# Interface changes in a minibinder against a DUF1870 family protein

The target is a DUF1870 family protein from Enterobacteriaceae.

Target sequence: MNRLALIACRRILFLEVEEAATHIAEVSQRTWRYYESGRTQIPATLAEKMEKLMQYHAVIKERMTKDADEHRQKGEGRQVVPYYLTFEDYQKETGLDDVIGFRLDQSVKASLYLEDKVVFY

Starting binder sequence: SKEEEEQVFSALHEILAEARKIPSPRRFIRQVLEIRRLFLDSPESEAGRLAEIARRVLEAVRARRAREAQ

A model of the two together, with the target as the first chain:
């Protein structure tokens, strides 16, 4: 995984630099910015974590797509899902103290919106 | 294997879906986050063991949910 792929994966996951540094790599924001700039070599262990998170995104998306498709097959139109703009709202509504989970929820739902599978409320 | 890795993430997703339906889900949420952390830090060869652990947690949250429904 090179620096461009790291940047792309972080952005696909909707993670801010600080969130990725803290919750994926357990490093400072400065260290993470060095990975993305190419100043510091990306550890193989970090690359593996990012690849696993991309798999997790795919699993969640597959599940939500299936739910949306089943909803539409019942003749009820596009599935209406909540879209949380802040971690505070996500945590309040779901009970989950999980920043990665919050950003995965946003990222997957945005992808489903792009594919016309869901509408937001 | 990739299949076992997918089983880990699928089980974790299902545990969270079940845990949101019980009044005191904190233990199960903590277990999900710990299993995810372990899986992210582990080689692919550990996926089968982690999938089994995740399935046991899923069974536990389902059993808890059944008791709460009574």
């Amino acid at each position: 995984m090179n620096r461009l792929a790291l940047i792309a994966c972080r952005r696909i996951l909707f993670l801010e630099v600080e969130e990725a540094a803290t919750h994926i790599a357990e490093v400072s924001q400065r260290t993470w910015r060095y990975y993305e700039s190419g100043r510091t070599q990306i550890p193989a262990t970090l690359a593996e974590k990012m690849e696993k998170l991309m798999q997790y995104h795919a699993v969640i998306k597959e599940r939500m797509t299936k739910d949306a498709d089943e909803h539409r097959q019942k003749g009820e139109g596009r599935q209406v899902v909540p879209y949380y703009l802040t971690f505070e709202d996500y945590q309040k509504e779901t009970g989950l103290d999980d920043v990665i989970g919050f950003r995965l929820d946003q990222s997957v739902k945005a992808s489903l919106y792009l594919e016309d599978k869901v509408v937001f409320y | 294997s990739k299949e076992e890795e997918e089983q880990v993430f699928s089980a974790l997703h299902e545990i969270l879906a079940e845990a949101r339906k019980i009044p005191s889900p904190r233990r199960f949420i903590r277990q999900v986050l710990e299993i995810r952390r372990l899986f992210l830090d582990s080689p692919e060869s550990e996926a089968g063991r982690l999938a089994e652990i995740a399935r046991r947690v899923l069974e536990a949250v389902r059993a808890r949910r059944a008791r709460e429904a009574q």

Every structure and outcome below reflects a computational prediction of the interface, and none is a laboratory measurement.

## F39->W/L40->Q

In the binder's second helix, F39 rests against target K52 and forms a backbone hydrogen bond to it, while L40 contacts target K52 and L53. Once F39->W/L40->Q is introduced, predicted binding becomes far weaker. The mutant cannot be placed reliably on the target. The larger ring, the loss of hydrophobic leucine, or both may be responsible, and the starting design remains the parent sequence.

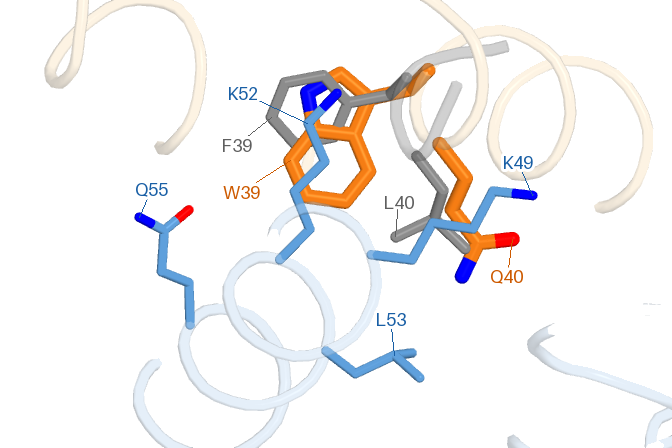
F39->W/L40->Q, with old side chains in gray, new ones in orange, and target K49, K52, L53 and Q55 in blue. Here and below, any dashes link polar atoms that lie close in one sampled model; the text counts only contacts that most of the models share.

## F9->M/R36->Y

Binder F9, in the first helix, lies against target K52, Q55, Y56 and V59. Binder R36, in the second, contacts target Y56 and I100 and forms a salt bridge with D98. The computed verdict on F9->M/R36->Y is a large loss. No dependable complex emerges, perhaps because aromatic packing and a charge pair are removed together.

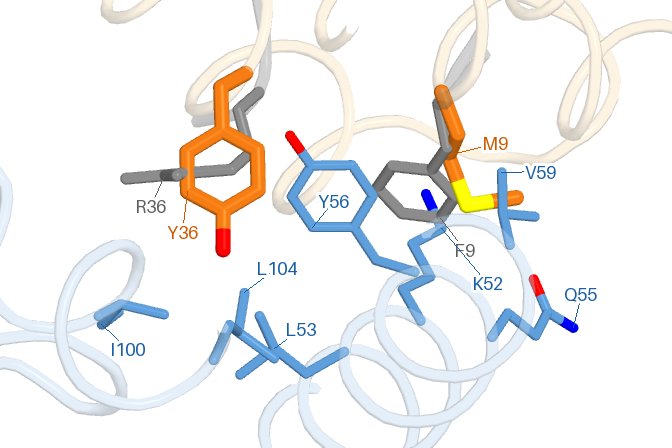
F9->M/R36->Y beside target K52, L53, Q55, Y56, V59, I100 and L104.

## I29->N

Binder I29, in the second helix, touches L96 in a target loop. I29->N is predicted to improve binding. Asparagine touches the same leucine, so the contacts do not explain why a polar side chain fares better. N29 enters the parent sequence.

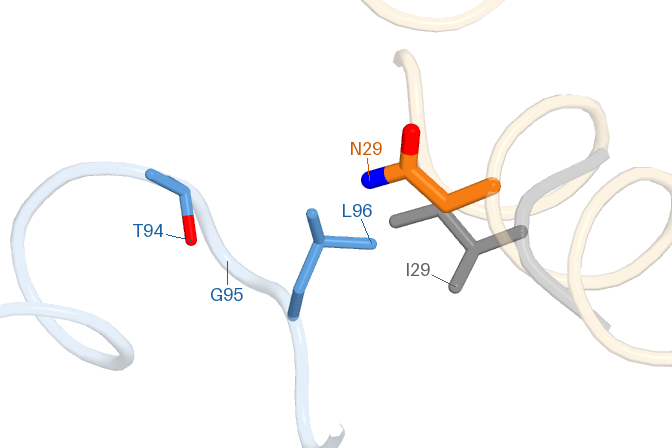
I29->N near target T94, G95 and L96.

## E6->R

Binder E6, in the first helix, only grazes target Q55 and V59 in the parent sequence. With E6->R in place, the design becomes a tighter binder in the prediction. Arginine lies against target V59 and forms a salt bridge with E62. Replacing a negative charge near this glutamate plausibly helps in the present background, and R6 is kept.

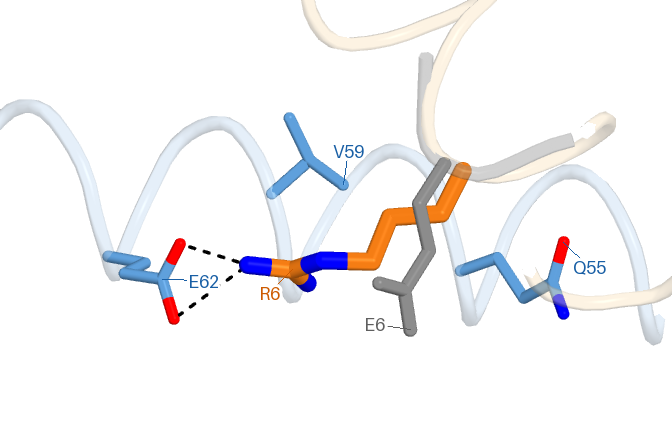
E6->R with target Q55, V59 and E62.

## E5->S/L16->N

In the binder's first helix, E5 brushes target K52 and Q55, and L16 contacts target L96. For E5->S/L16->N, the predicted verdict is neutral. S5 stays marginally in touch with target Q55, N16 still meets L96, and binder L40 gains contact with target K49. These shifts may be unimportant or may offset each other, and neither change is adopted.

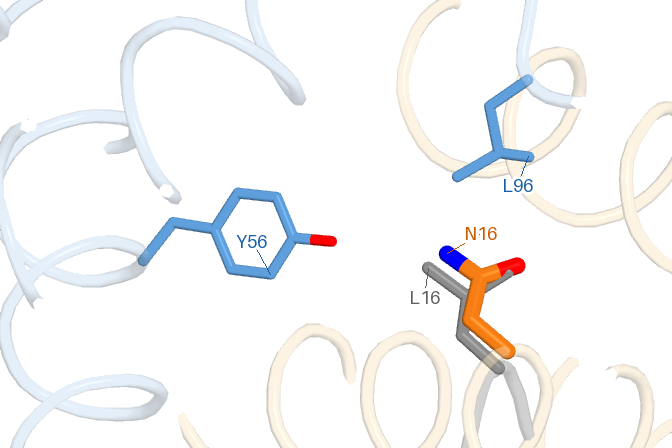
L16->N beside target Y56 and L96.

## H13->Y/E14->D

Binder H13, in the first helix, leans on target I60 and R63, and its neighbor E14 forms a salt bridge with that arginine. H13->Y/E14->D improves modelled binding. Both new residues keep these partners, while binder S10 gains a hydrogen bond to target R63 and binder R6 loses its packing against target V59. A larger ring and a shorter acid may fit better around R63, although their contributions cannot be separated. Both are carried forward.

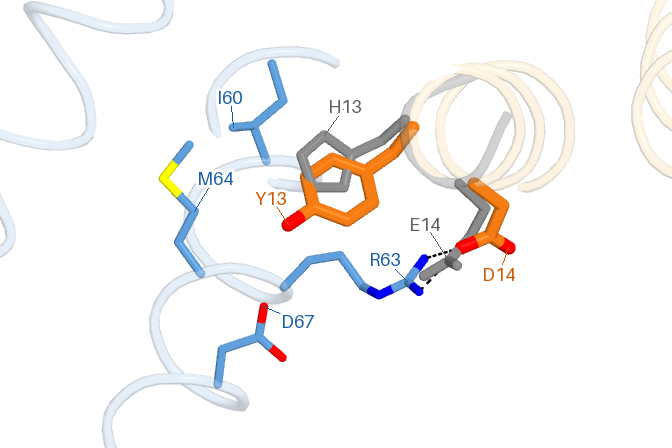
H13->Y/E14->D among target I60, R63, M64 and D67.

## F39->H

Binder F39 engages target K52 through packing and a backbone hydrogen bond. Once F39->H is introduced, the design is expected to bind far more weakly. Its placement becomes uncertain, which suggests that a smaller, more polar ring cannot replace phenylalanine against the lysine's hydrocarbon stem. F39 stays.

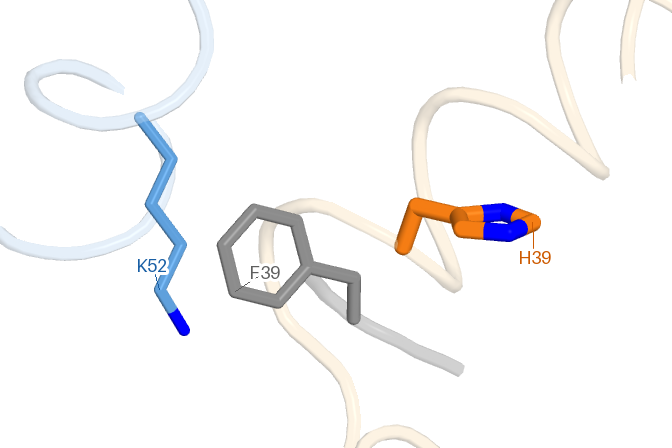
F39->H, overlaid on the parent's pose, beside target K52.

## S10->F/L16->A

In the first helix, binder S10 hydrogen-bonds to target R63, and binder L16 contacts target L96. The computed verdict on S10->F/L16->A is a loss. F10 spreads over target V59, E62 and R63, A16 scarcely reaches L96, and binder R20 gains contact with target T94. Bulk at position 10 or reduced packing at position 16 could account for the result, and the pair is set aside.

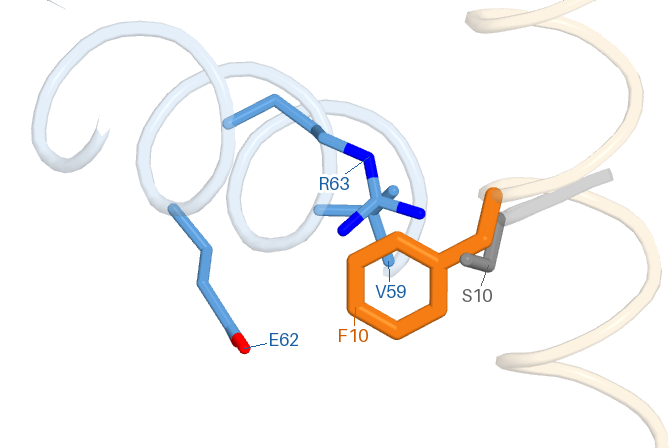
S10->F with target V59, E62 and R63.

## F39->Y/S42->D

Binder F39 and the binder's loop residue S42 each form a backbone hydrogen bond to target K52, against which F39 also rests. F39->Y/S42->D greatly weakens predicted binding. No trustworthy arrangement remains to inspect. The added hydroxyl may be poorly accommodated, or aspartate may disturb the loop. The parent sequence is unchanged.

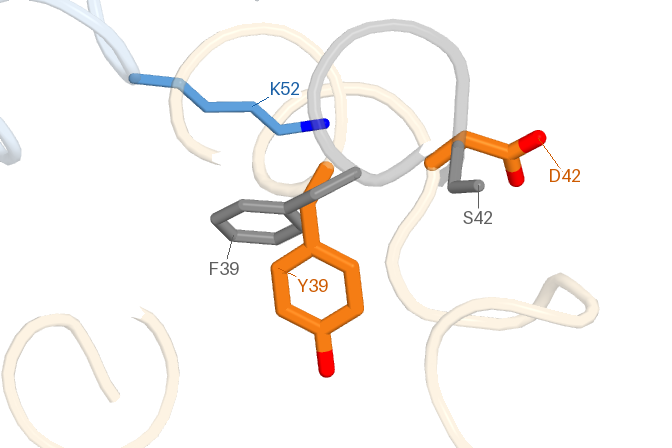
F39->Y/S42->D, superimposed on the parent's pose, near target K52.

## F39->R

Here arginine replaces the binder's phenyl ring beside target K52. With F39->R introduced, the modelled binder becomes much weaker. It has no reliable docked position, and the change is rejected. Losing the ring while placing a positive charge next to lysine is a likely cause.

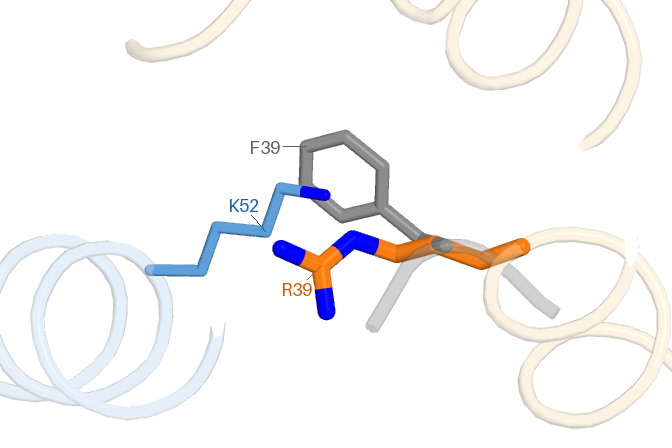
F39->R, laid onto the parent's pose, with target K52.

## S10->Q

Binder S10 supplies a hydrogen bond to target R63. For S10->Q, the predicted verdict is neutral. Glutamine exchanges that bond for packing against target V59 and R63, and binder R6 regains contact with V59. The hydrogen bond therefore seems replaceable, although the parent sequence keeps serine.

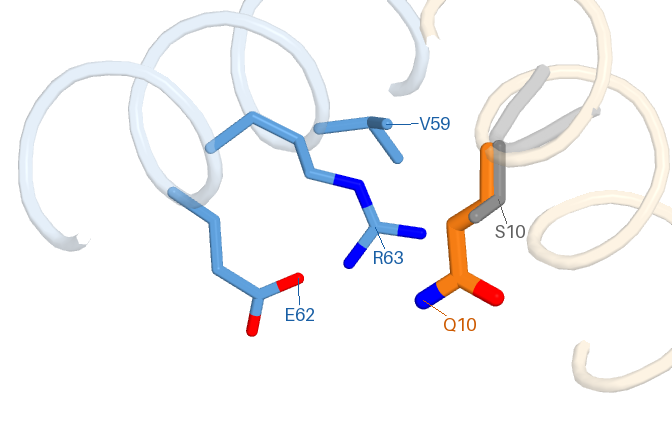
S10->Q beside target V59, E62 and R63.

## E5->S/V32->A

Binder E5 lightly touches target K52 and Q55, whereas binder V32, in the second helix, has no persistent target contact. E5->S/V32->A is predicted to improve binding. S5 only brushes Q55, A32 likewise lacks a steady partner, and binder L16 loses its packing against target L96. These contacts do not explain the gain, and neither change can be credited alone. Both join the parent sequence.

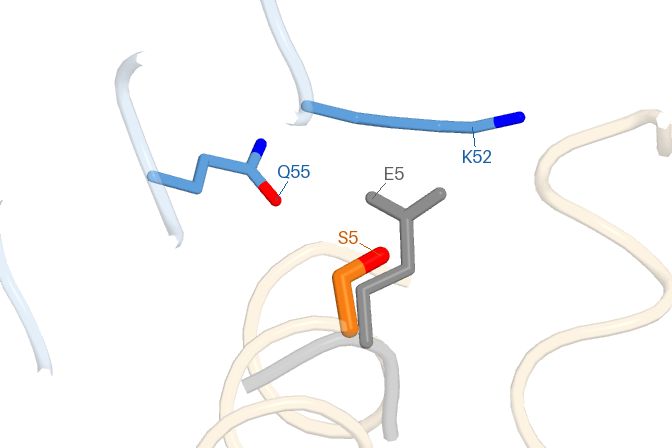
E5->S near target K52 and Q55.

## F39->E

In the updated parent sequence, binder F39 still lies against target K52. Once F39->E is introduced, computed binding becomes far weaker. Although glutamate could in principle pair with lysine, no credible complex results. Opposite charge appears to be no substitute for nonpolar packing here, and F39 is retained.

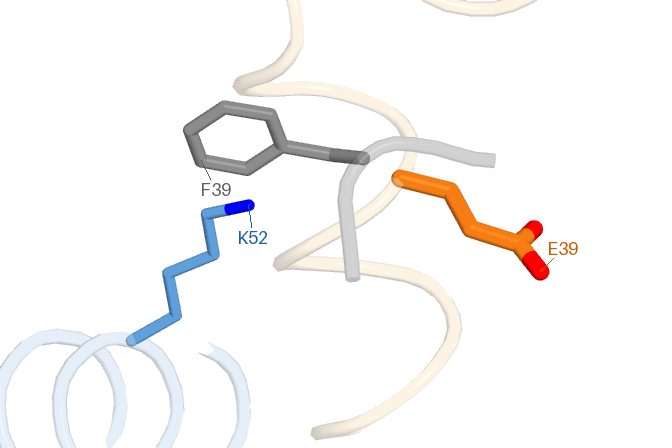
F39->E, overlaid on the parent's pose, next to target K52.

## R20->E

Binder R20, in the first helix, makes only glancing contact with target T94. The modelled verdict on R20->E is neutral. Glutamate finds no lasting partner, so this position is probably too peripheral for its charge to matter much. The change is not kept.

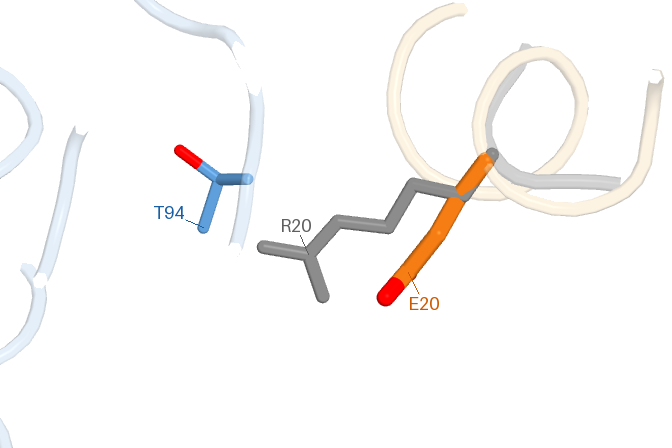
R20->E near target T94.

## F39->N

This mutant puts a small amide where binder F39 meets target K52. F39->N sharply weakens predicted binding. The binder again lacks a dependable placement, and the parent sequence stands. Since asparagine has the same backbone groups available for hydrogen bonding, the missing phenyl ring is the likelier cause.

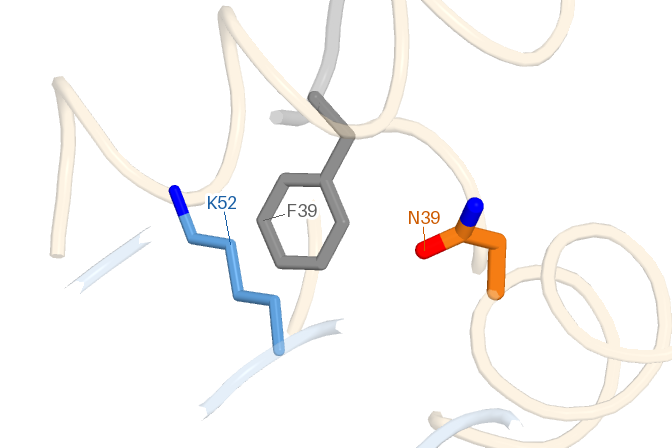
F39->N, superimposed on the parent's pose, beside target K52.

## D41->E

Binder D41, at the end of the second helix, forms a salt bridge with target K49. Once D41->E is introduced, predicted binding is neither tighter nor weaker. The longer acid preserves the bridge but comes close to the like charge of target E26, so extra reach seems to bring no net benefit. D41 stays.

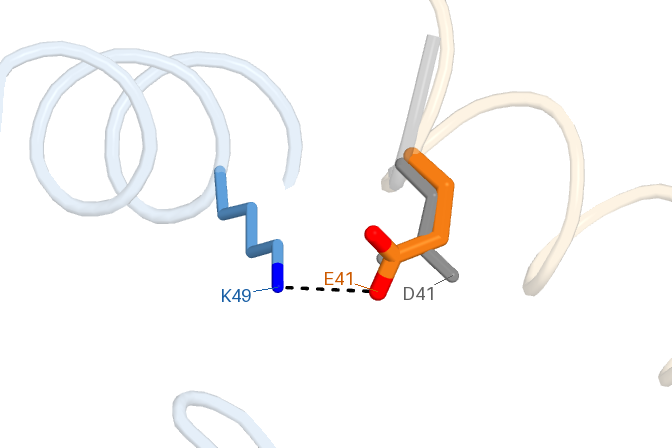
D41->E with target K49.

## R6->E

Binder R6 pairs with target E62, and this change restores the starting glutamate. For R6->E, the computed verdict is neutral. The salt bridge disappears, E6 just grazes target V59, and binder L16 regains contact with target L96. Arginine's earlier advantage may thus depend on the surrounding sequence, which has since changed. R6 is retained.

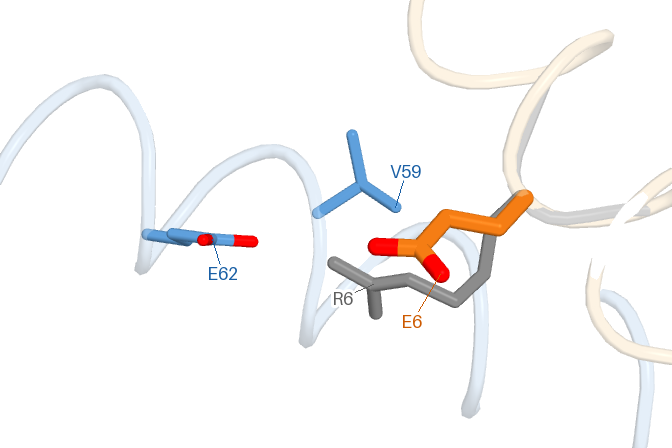
R6->E beside target V59 and E62.

## What the predictions favor against this target

The best design in the series carries E5->S/E6->R/H13->Y/E14->D/I29->N/V32->A. Its interface is modelled with confidence, and its predicted binding is far better than that of the starting design.

Final binder sequence: SKEESRQVFSALYDILAEARKIPSPRRFNRQALEIRRLFLDSPESEAGRLAEIARRVLEAVRARRAREAQ

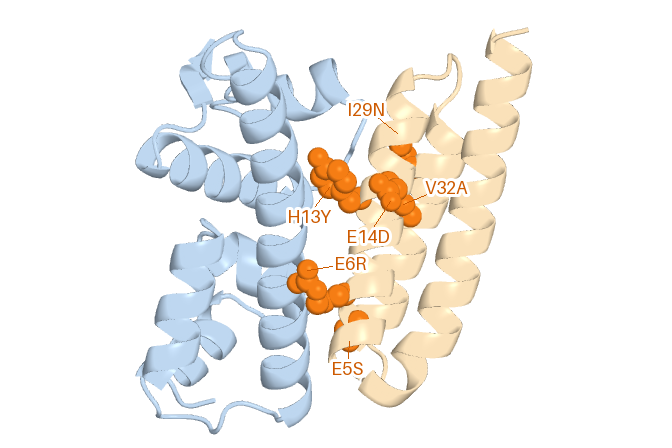
The final complex, with the target in pale blue, the binder in pale orange, and side chains that differ from the start as orange spheres.

The clearest preference is for phenylalanine at binder position 39, against target K52. Histidine, arginine, glutamate and asparagine each cause a large predicted loss, as do tryptophan and tyrosine when accompanied by another change. Binder F9, R36, L40 and S42 also appear worth preserving, although they are varied only in pairs. F9 and L40 provide hydrophobic packing along the target helix from K52 to V59, R36 complements target D98, and S42 forms a backbone hydrogen bond to K52.

Around target R63, the predictions favor aromatic Y13 together with acidic D14 on the binder, with either serine or glutamine at position 10. They prefer asparagine to isoleucine at binder position 29, beside target L96, and accept either acid at position 41, opposite target K49. Charge matters little at binder position 20 and only in some backgrounds at position 6, while S5 and A32 help as a pair for reasons the contacts leave open. The changes to avoid are any tested replacement of F39, the pair F9->M/R36->Y, and bulky F10 combined with small A16.